Scientist: The target is IP07030p, from the melanogaster subgroup, and this sequence may be one domain of it: MDNDNMLDFTDLISCKDLPNITLHNIRPIYSIKVFMSEPKNSNVSIAELIKRQEVSAEQCRKALKVIKDRLLLKMAALQELKKYLLDLHSEIKKPGAGTRFVTNQEKVKLHFLDETEIREVELSDAVERCNIKLSSLYCEILALDSDMGSVAYLERVAQINKDFIMDWHKTQRQNKTSNIHCSGQGVKKTF

The starting minibinder is: PTLEEVEREFERLRRKFPRLFRNEEVREELVERMRRYYYAGIGSEEFERMMDGLEEFLASFER

The predicted pose of the binder on its target:
Amino acid sequence: MDNDNMLDFTDLISCKDLPNITLHNIRPIYSIKVFMSEPKNSNVSIAELIKRQEVSAEQCRKALKVIKDRLLLKMAALQELKKYLLDLHSEIKKPGAGTRFVTNQEKVKLHFLDETEIREVELSDAVERCNIKLSSLYCEILALDSDMGSVAYLERVAQINKDFIMDWHKTQRQNKTSNIHCSGQGVKKTF
Amino acid sequence: PTLEEVEREFERLRRKFPRLFRNEEVREELVERMRRYYYAGIGSEEFERMMDGLEEFLASFER
């Protein structure tokens, strides 16, 4: 079984809601000679091979912007929720009031910054709902950060692949014009 | 990365951010992220880069 068929590199990304964006399965070129000999590449112009990498990198940049915008919204929602929770705890535990009576029947309005719905809930339930939302936001933010890193990796792969193809092409042009004489050279090339 | 590299980085982050790792849902998301990196066969250099980014990101949660 060939290692090139183990996993689709787009499986690194969990977010599937990326409208008008097509993430391609970009694989690192480990051997330029093998890459150029593959059926899907062997009869394709250098310009087209480079264009494929550039198109893939551009799709990754588009996805990065969408994911980043979502991440910023969730981060803002997290910060607002943290501040609100501090205010809720302070309001419940106000020692200076002395006679403050807080009942389970007091109602508050909850609006999470990343949601459109405003909920009216009892004060006794508000802290628990906020804690549940806080946990959910942490997980959502971590998933978005993971996707951002994965898409950035795919973009880097496409850039490196492009450079590899360009360097190979340059080397082929240099070899063609230099008339390299292989039979007269017995010295191993080392680095 | 190797499985040993993944486990080492997970334990390092767990020690550094114990409060975050007490949250079961957060811990499960981090486990899943590392499973994806392992099975995708991401090279050790890129894995290290991703782990450095993750560490910086987790630190921002505690600010």

All structures and binding outcomes here are computed rather than measured.

Scientist: What does the binder mutation E46I do?

Colleague: It gives a poorer predicted binder. E46, in the binder's fourth helix, lies against the target's Y153 and forms a salt bridge with its R156. Isoleucine has no charge to offer that arginine, which may explain why the mutant cannot be placed on the target with confidence. The starting design remains the parent sequence.

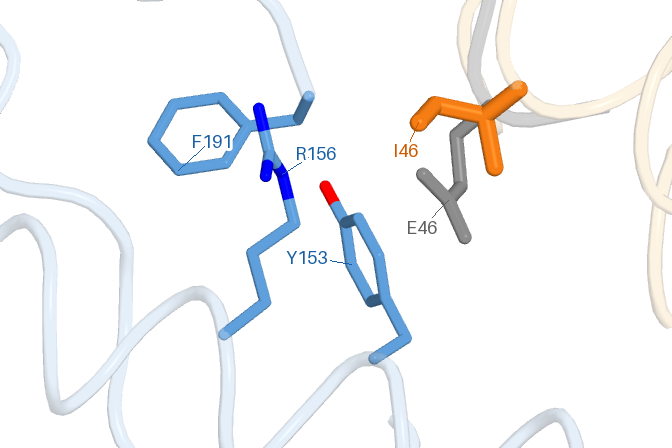
E46I beside the target's Y153, R156 and F191, with the old side chain in gray, the new one in orange and target residues in blue. Each close-up shows one of several predicted models, with close polar atoms joined by dashes; the description keeps to bonds found in a majority of the models.

Scientist: How about E29D, in the binder's third helix?

Colleague: Computed binding goes down. E29 rests against the target's A143, while the mutant has no reliable bound position. Aspartate keeps the charge but is a carbon shorter and less suited to a helix, so the cost could lie in reach or in helix stability. E29 stays.

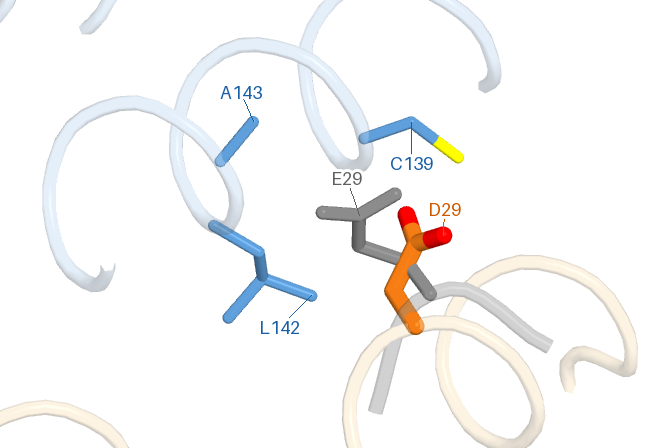
E29D with the target's C139, L142 and A143.

Scientist: What happens with L58M, in the fourth helix?

Colleague: The modelled interaction gets weaker, so the parent sequence keeps its leucine. L58 only grazes the target's L142, yet with the more flexible methionine the arrangement of the complex becomes uncertain. So marginal a contact does little to explain that.

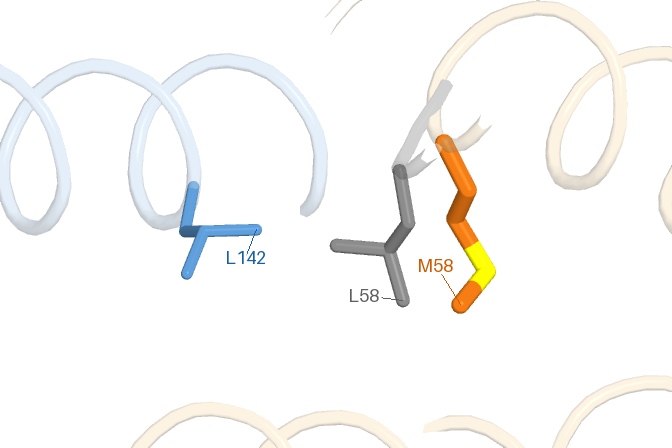
L58M near the target's L142.

Scientist: And if E25, in the third helix, becomes leucine?

Colleague: E25L leaves computed binding about the same. The glutamate hydrogen-bonds to the target's S135 and leans on its C139. Leucine keeps the C139 contact but cannot make that bond, which suggests the bond is dispensable or that a greasier contact makes up for it. The mutation is not kept.

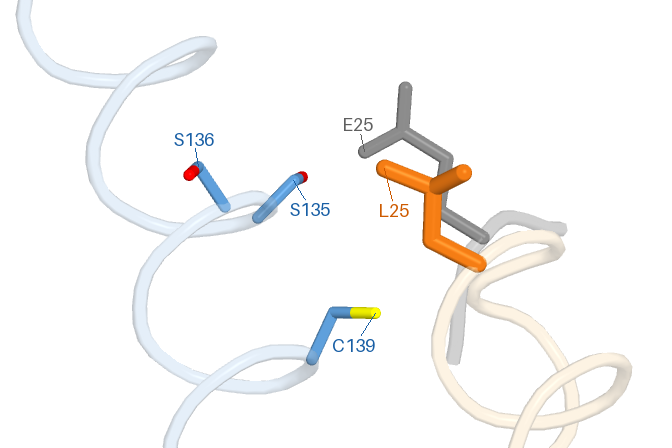
E25L alongside the target's S135, S136 and C139.

Scientist: Back at binder position 58, what about L58F?

Colleague: This mutant is expected to be a weaker binder. The leucine's faint contact with the target's L142 gives way to a complex with no dependable geometry. Both methionine and phenylalanine are hydrophobic, so leucine's particular shape may matter, perhaps for the binder's own packing. L58 stays.

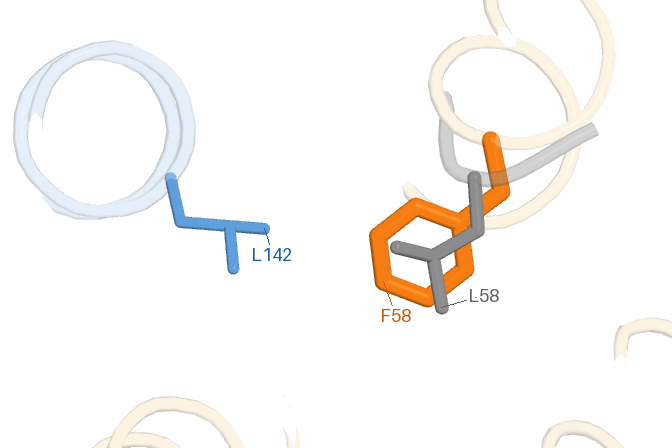
L58F near the target's L142.

Scientist: How does R36Y fare, in the third helix?

Colleague: It is a poorer predicted binder and is set aside. R36 lies along the target's L12 and hydrogen-bonds to its S146, whereas the tyrosine mutant finds no convincing placement. Arginine combines a flexible, greasy stem with a charged tip, and a rigid, neutral ring probably cannot serve both roles here.

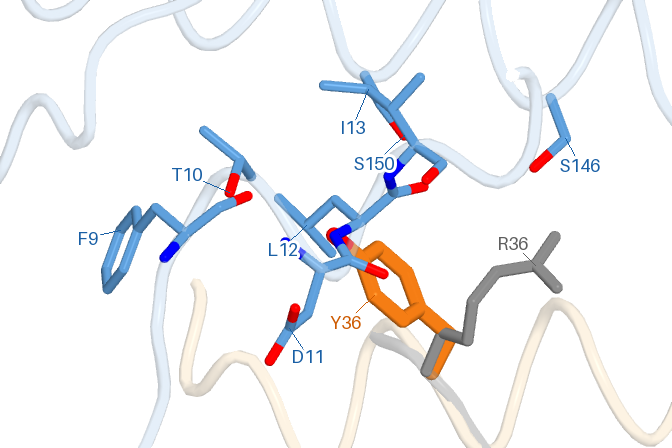
R36Y laid onto the parent sequence's pose, with target residues including F9, L12, S146 and S150.

Scientist: What does an aromatic ring do at binder position 46, with E46F?

Colleague: Computed binding goes down, and the parent sequence is unchanged. Phenylalanine could in principle stack on the target's Y153, where the glutamate rests, but no trustworthy complex emerges. Like isoleucine, it removes the charge that pairs with the target's R156, so that salt bridge looks more valuable than added hydrophobic surface.

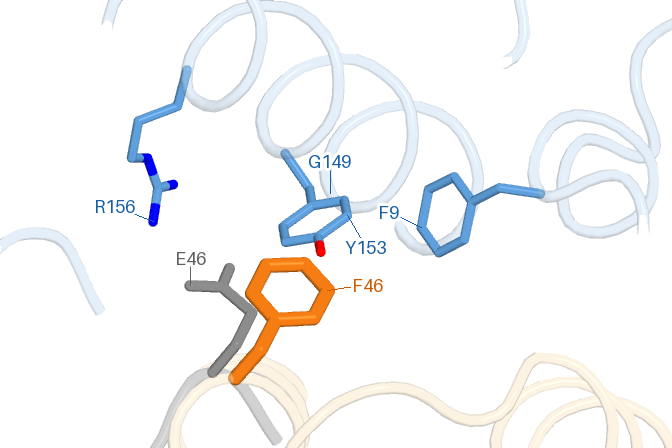
E46F with the target's F9, G149, Y153 and R156.

Scientist: What about F57L, also in the fourth helix?

Colleague: The modelled interaction gets much stronger. F57 sits against the target's L71, M75, I141, L142 and D145, and the smaller leucine keeps M75, I141 and D145. Nearby, the binder's F61 now reaches the target's L78. The binder also gives up contacts: V26 with the target's L142, M50 with its Y153, and the hydrogen bond from R36 to its S146.

A plausible reading is that leucine lets the helix settle more comfortably on this largely hydrophobic patch, and that fit matters more than bulk. The F57L mutant becomes the parent sequence.

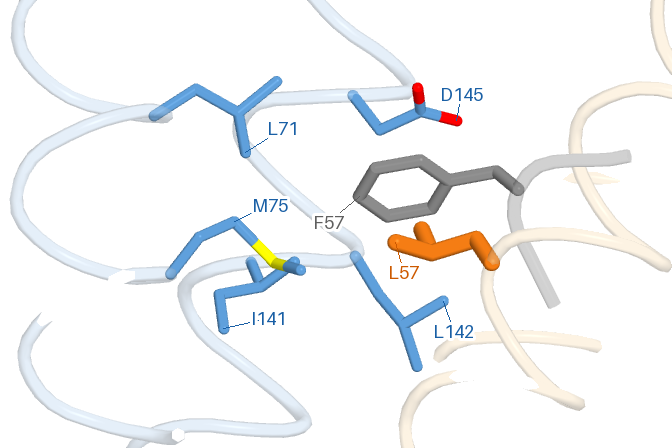
F57L among the target's L71, M75, I141, L142 and D145.

Scientist: On that background, what does E29Q do?

Colleague: It makes no real difference to predicted binding. In this parent sequence, E29 touches the target's L142. Glutamine instead lies against the target's C139 and hydrogen-bonds to its backbone, apparently an even trade. Taken with the aspartate result, this hints that length matters more than charge here. The parent sequence keeps E29.

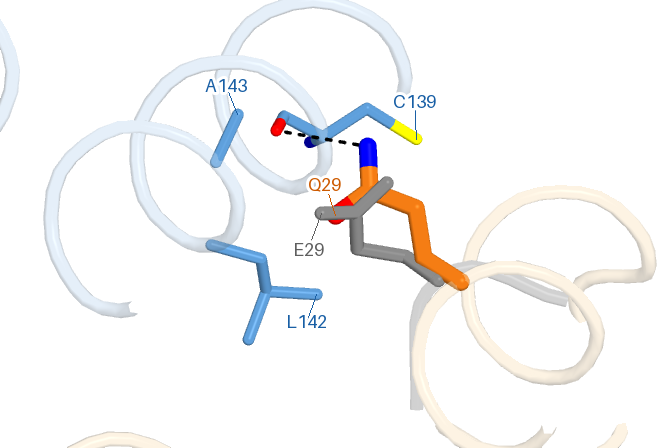
E29Q with the target's C139, L142 and A143.

Scientist: And shortening the binder's E25, with E25D?

Colleague: Computed binding holds roughly level, so the mutation is not carried forward. The hydrogen bond from E25 to the target's S135 disappears, and aspartate merely brushes S135 and C139. Leucine also loses that bond at no clear cost, so this position seems to contribute little.

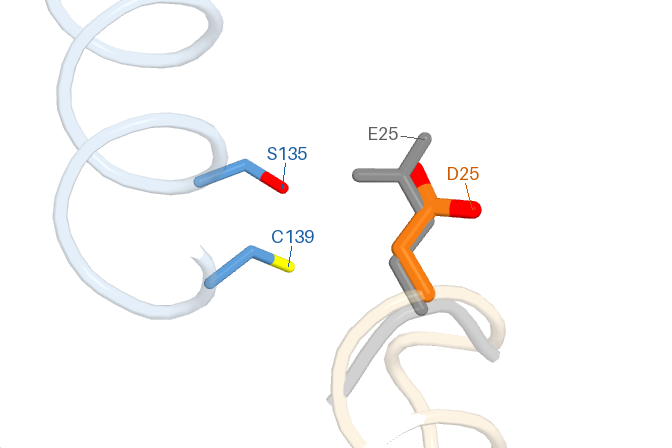
E25D beside the target's S135 and C139.

Scientist: What comes of R33Q, in the middle of the third helix?

Colleague: The mutant is a better predicted binder. R33 hydrogen-bonds to the backbone of the target's L142, rests on its S146 and forms a salt bridge with its D145. Glutamine gives up the salt bridge but keeps the other contacts, and the binder's Y37 gains a hydrogen bond to the target's S146.

Charged groups are costly to strip of water, so a smaller, neutral hydrogen-bonding side chain may suit this spot better, and may leave room for Y37. R33Q joins F57L in the parent sequence.

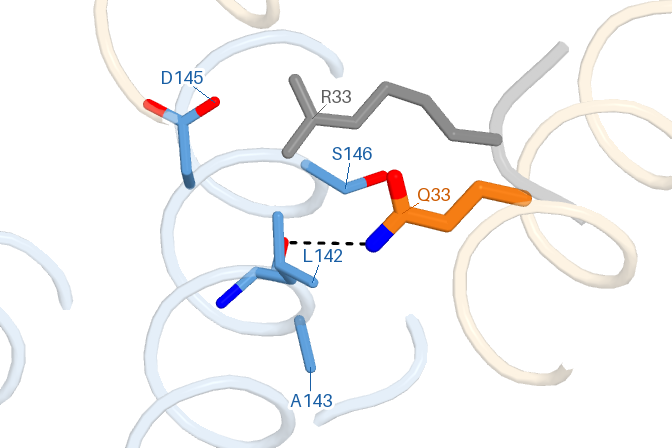
R33Q with the target's L142, A143, D145 and S146.

Scientist: What about I42M, in the loop between the third and fourth helices?

Colleague: The modelled interaction is essentially unchanged. In this parent sequence I42 only skims the target's L12 and Y153, and methionine makes no consistent contact with the target. There seems to be little to lose here, and the isoleucine stays.

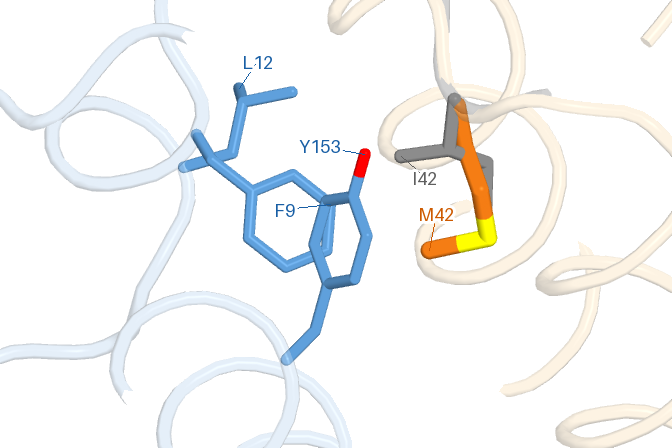
I42M near the target's F9, L12 and Y153.

Scientist: How does Y39P turn out, toward the end of the third helix?

Colleague: It is expected to be a much weaker binder and is dropped. Y39 hardly touches the target's L7, but with proline the complex can no longer be modelled with confidence. The likelier cause is the backbone: proline lacks the amide hydrogen that a helix needs and could distort the stretch facing the target's L12.

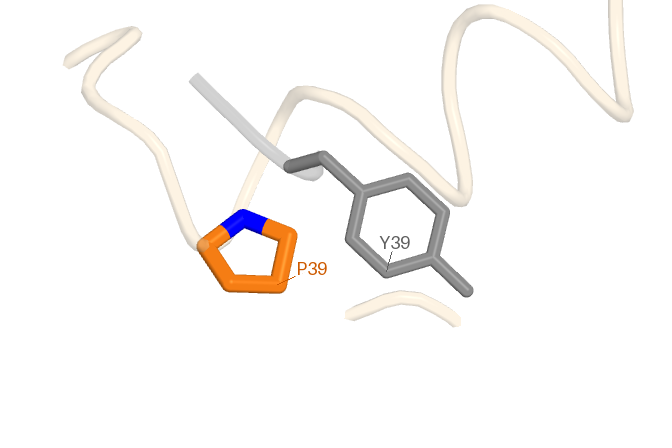
Y39P laid onto the parent sequence's pose, with no target residue close enough to be drawn.

Scientist: What happens when the third helix takes E25N/E29Q/Y39D/A40L together?

Colleague: Computed binding goes up. A40 touches just the target's L12, whereas L40 nestles against its F9, L12, S150 and Y153, with a backbone hydrogen bond to Y153. D39 rests on the target's L12 in place of the tyrosine's faint contact with L7. Q29 keeps the contact with the target's L142 and adds A143, while N25 loses the bond to its S135 and only brushes C139.

Other binder residues adjust. R36 gains hydrogen bonds to the target's S14 and the backbone of its L12, and Q33 switches its hydrogen bond from the target's L142 backbone to D145. Y37 loses its bond to the target's S146, and L57 loses a contact with its L142.

Scientist: Can the change be traced to one mutation?

Colleague: No. Leucine filling a hydrophobic site that alanine leaves open is an attractive explanation, but A40L never appears alone, and E29Q alone is neutral in an earlier parent sequence. All four mutations are carried forward as a group.

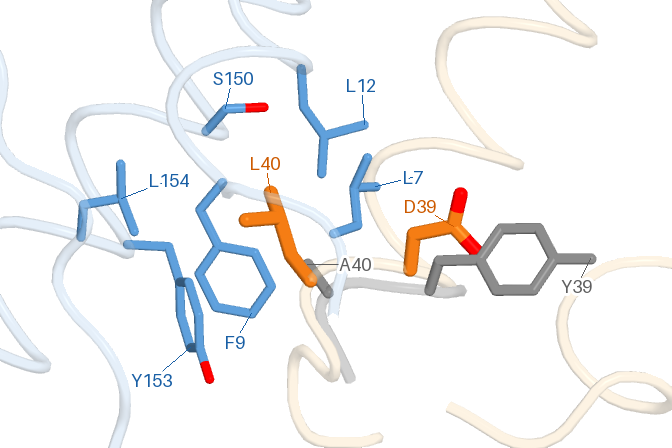
A40L and Y39D, with the old binder laid onto the new pose, among the target's L7, F9, L12, S150, Y153 and L154.

Scientist: What does E62P do, near the binder's C-terminus?

Colleague: The modelled interaction gets far weaker. E62 makes only glancing contact with the target's K82, and proline actually sits against both K82 and L78. However, the binder's F61 loses its backbone hydrogen bond to K82, and its Y37 loses a bond to the backbone of the target's D145. Proline probably disturbs the end of the fourth helix and shifts the binder, outweighing the new packing. E62 stays.

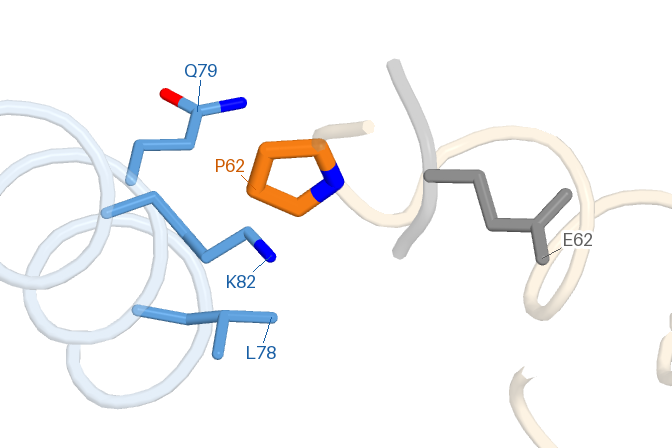
E62P, with the old binder laid onto the new pose, beside the target's L78, Q79 and K82.

Scientist: And L30Q, in the third helix?

Colleague: That is a poorer predicted binder, so L30 is retained. The leucine presses against the target's L142, while glutamine has no stable contact with the target. The binder's Y37 also loses its hold on the target's G149 and D145 backbone, and its S60 loses a backbone hydrogen bond to the target's K82. New contacts from the binder's Q29 to the target's C139, and from its F61 to the target's M75, do not compensate. A polar amide is likely a poor partner for the greasy L142.

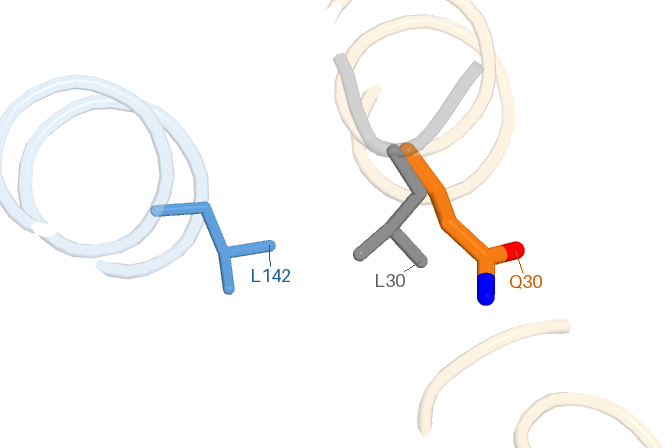
L30Q next to the target's L142.

Scientist: Which design comes out best overall?

Colleague: The one carrying E25N/E29Q/R33Q/Y39D/A40L/F57L. It is a far better predicted binder than the starting design, and its interface is modelled with confidence. Its sequence is: PTLEEVEREFERLRRKFPRLFRNENVREQLVEQMRRYYDLGIGSEEFERMMDGLEELLASFER

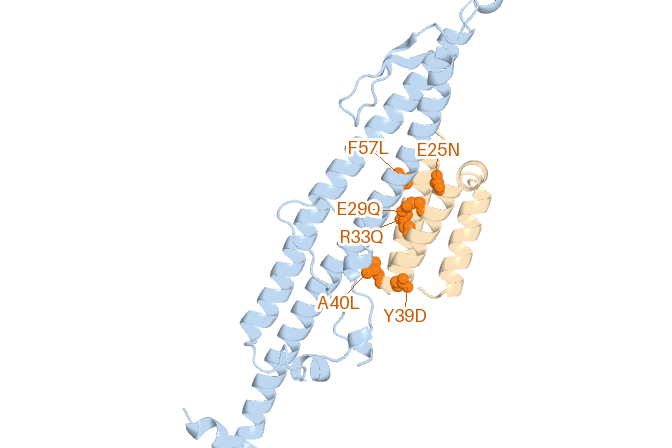
The whole final complex, with the target in pale blue, the binder in pale orange and side chains that differ from the start as orange spheres.

Scientist: So what does this target want from a binder?

Colleague: The predictions favor well-fitted hydrophobic side chains on two target patches. One, around M75, L78, Y138, I141 and L142, is covered by the binder's L20, V26, L30, L57 and F61, with leucine clearly preferred to phenylalanine at 57. The other, formed by the target's F9, L12 and Y153, receives the binder's L40, although the evidence for that leucine comes from a combined mutant.

Between and around these patches, they favor specific polar partners. The binder's neutral Q33 bonds to the target's D145 side chain, and its Y37 to the D145 backbone. The binder's R36 reaches the target's L12, S14 and D147, and its E46 pairs with the target's R156. Binder positions 25 and 42 appear tolerant of the changes tried.

The predictions argue against proline at binder positions 39 and 62, hydrophobic replacements for E46, tyrosine at 36, aspartate at 29 and a polar side chain at 30. They also favor leaving the binder's L58 alone, even though it scarcely touches the target.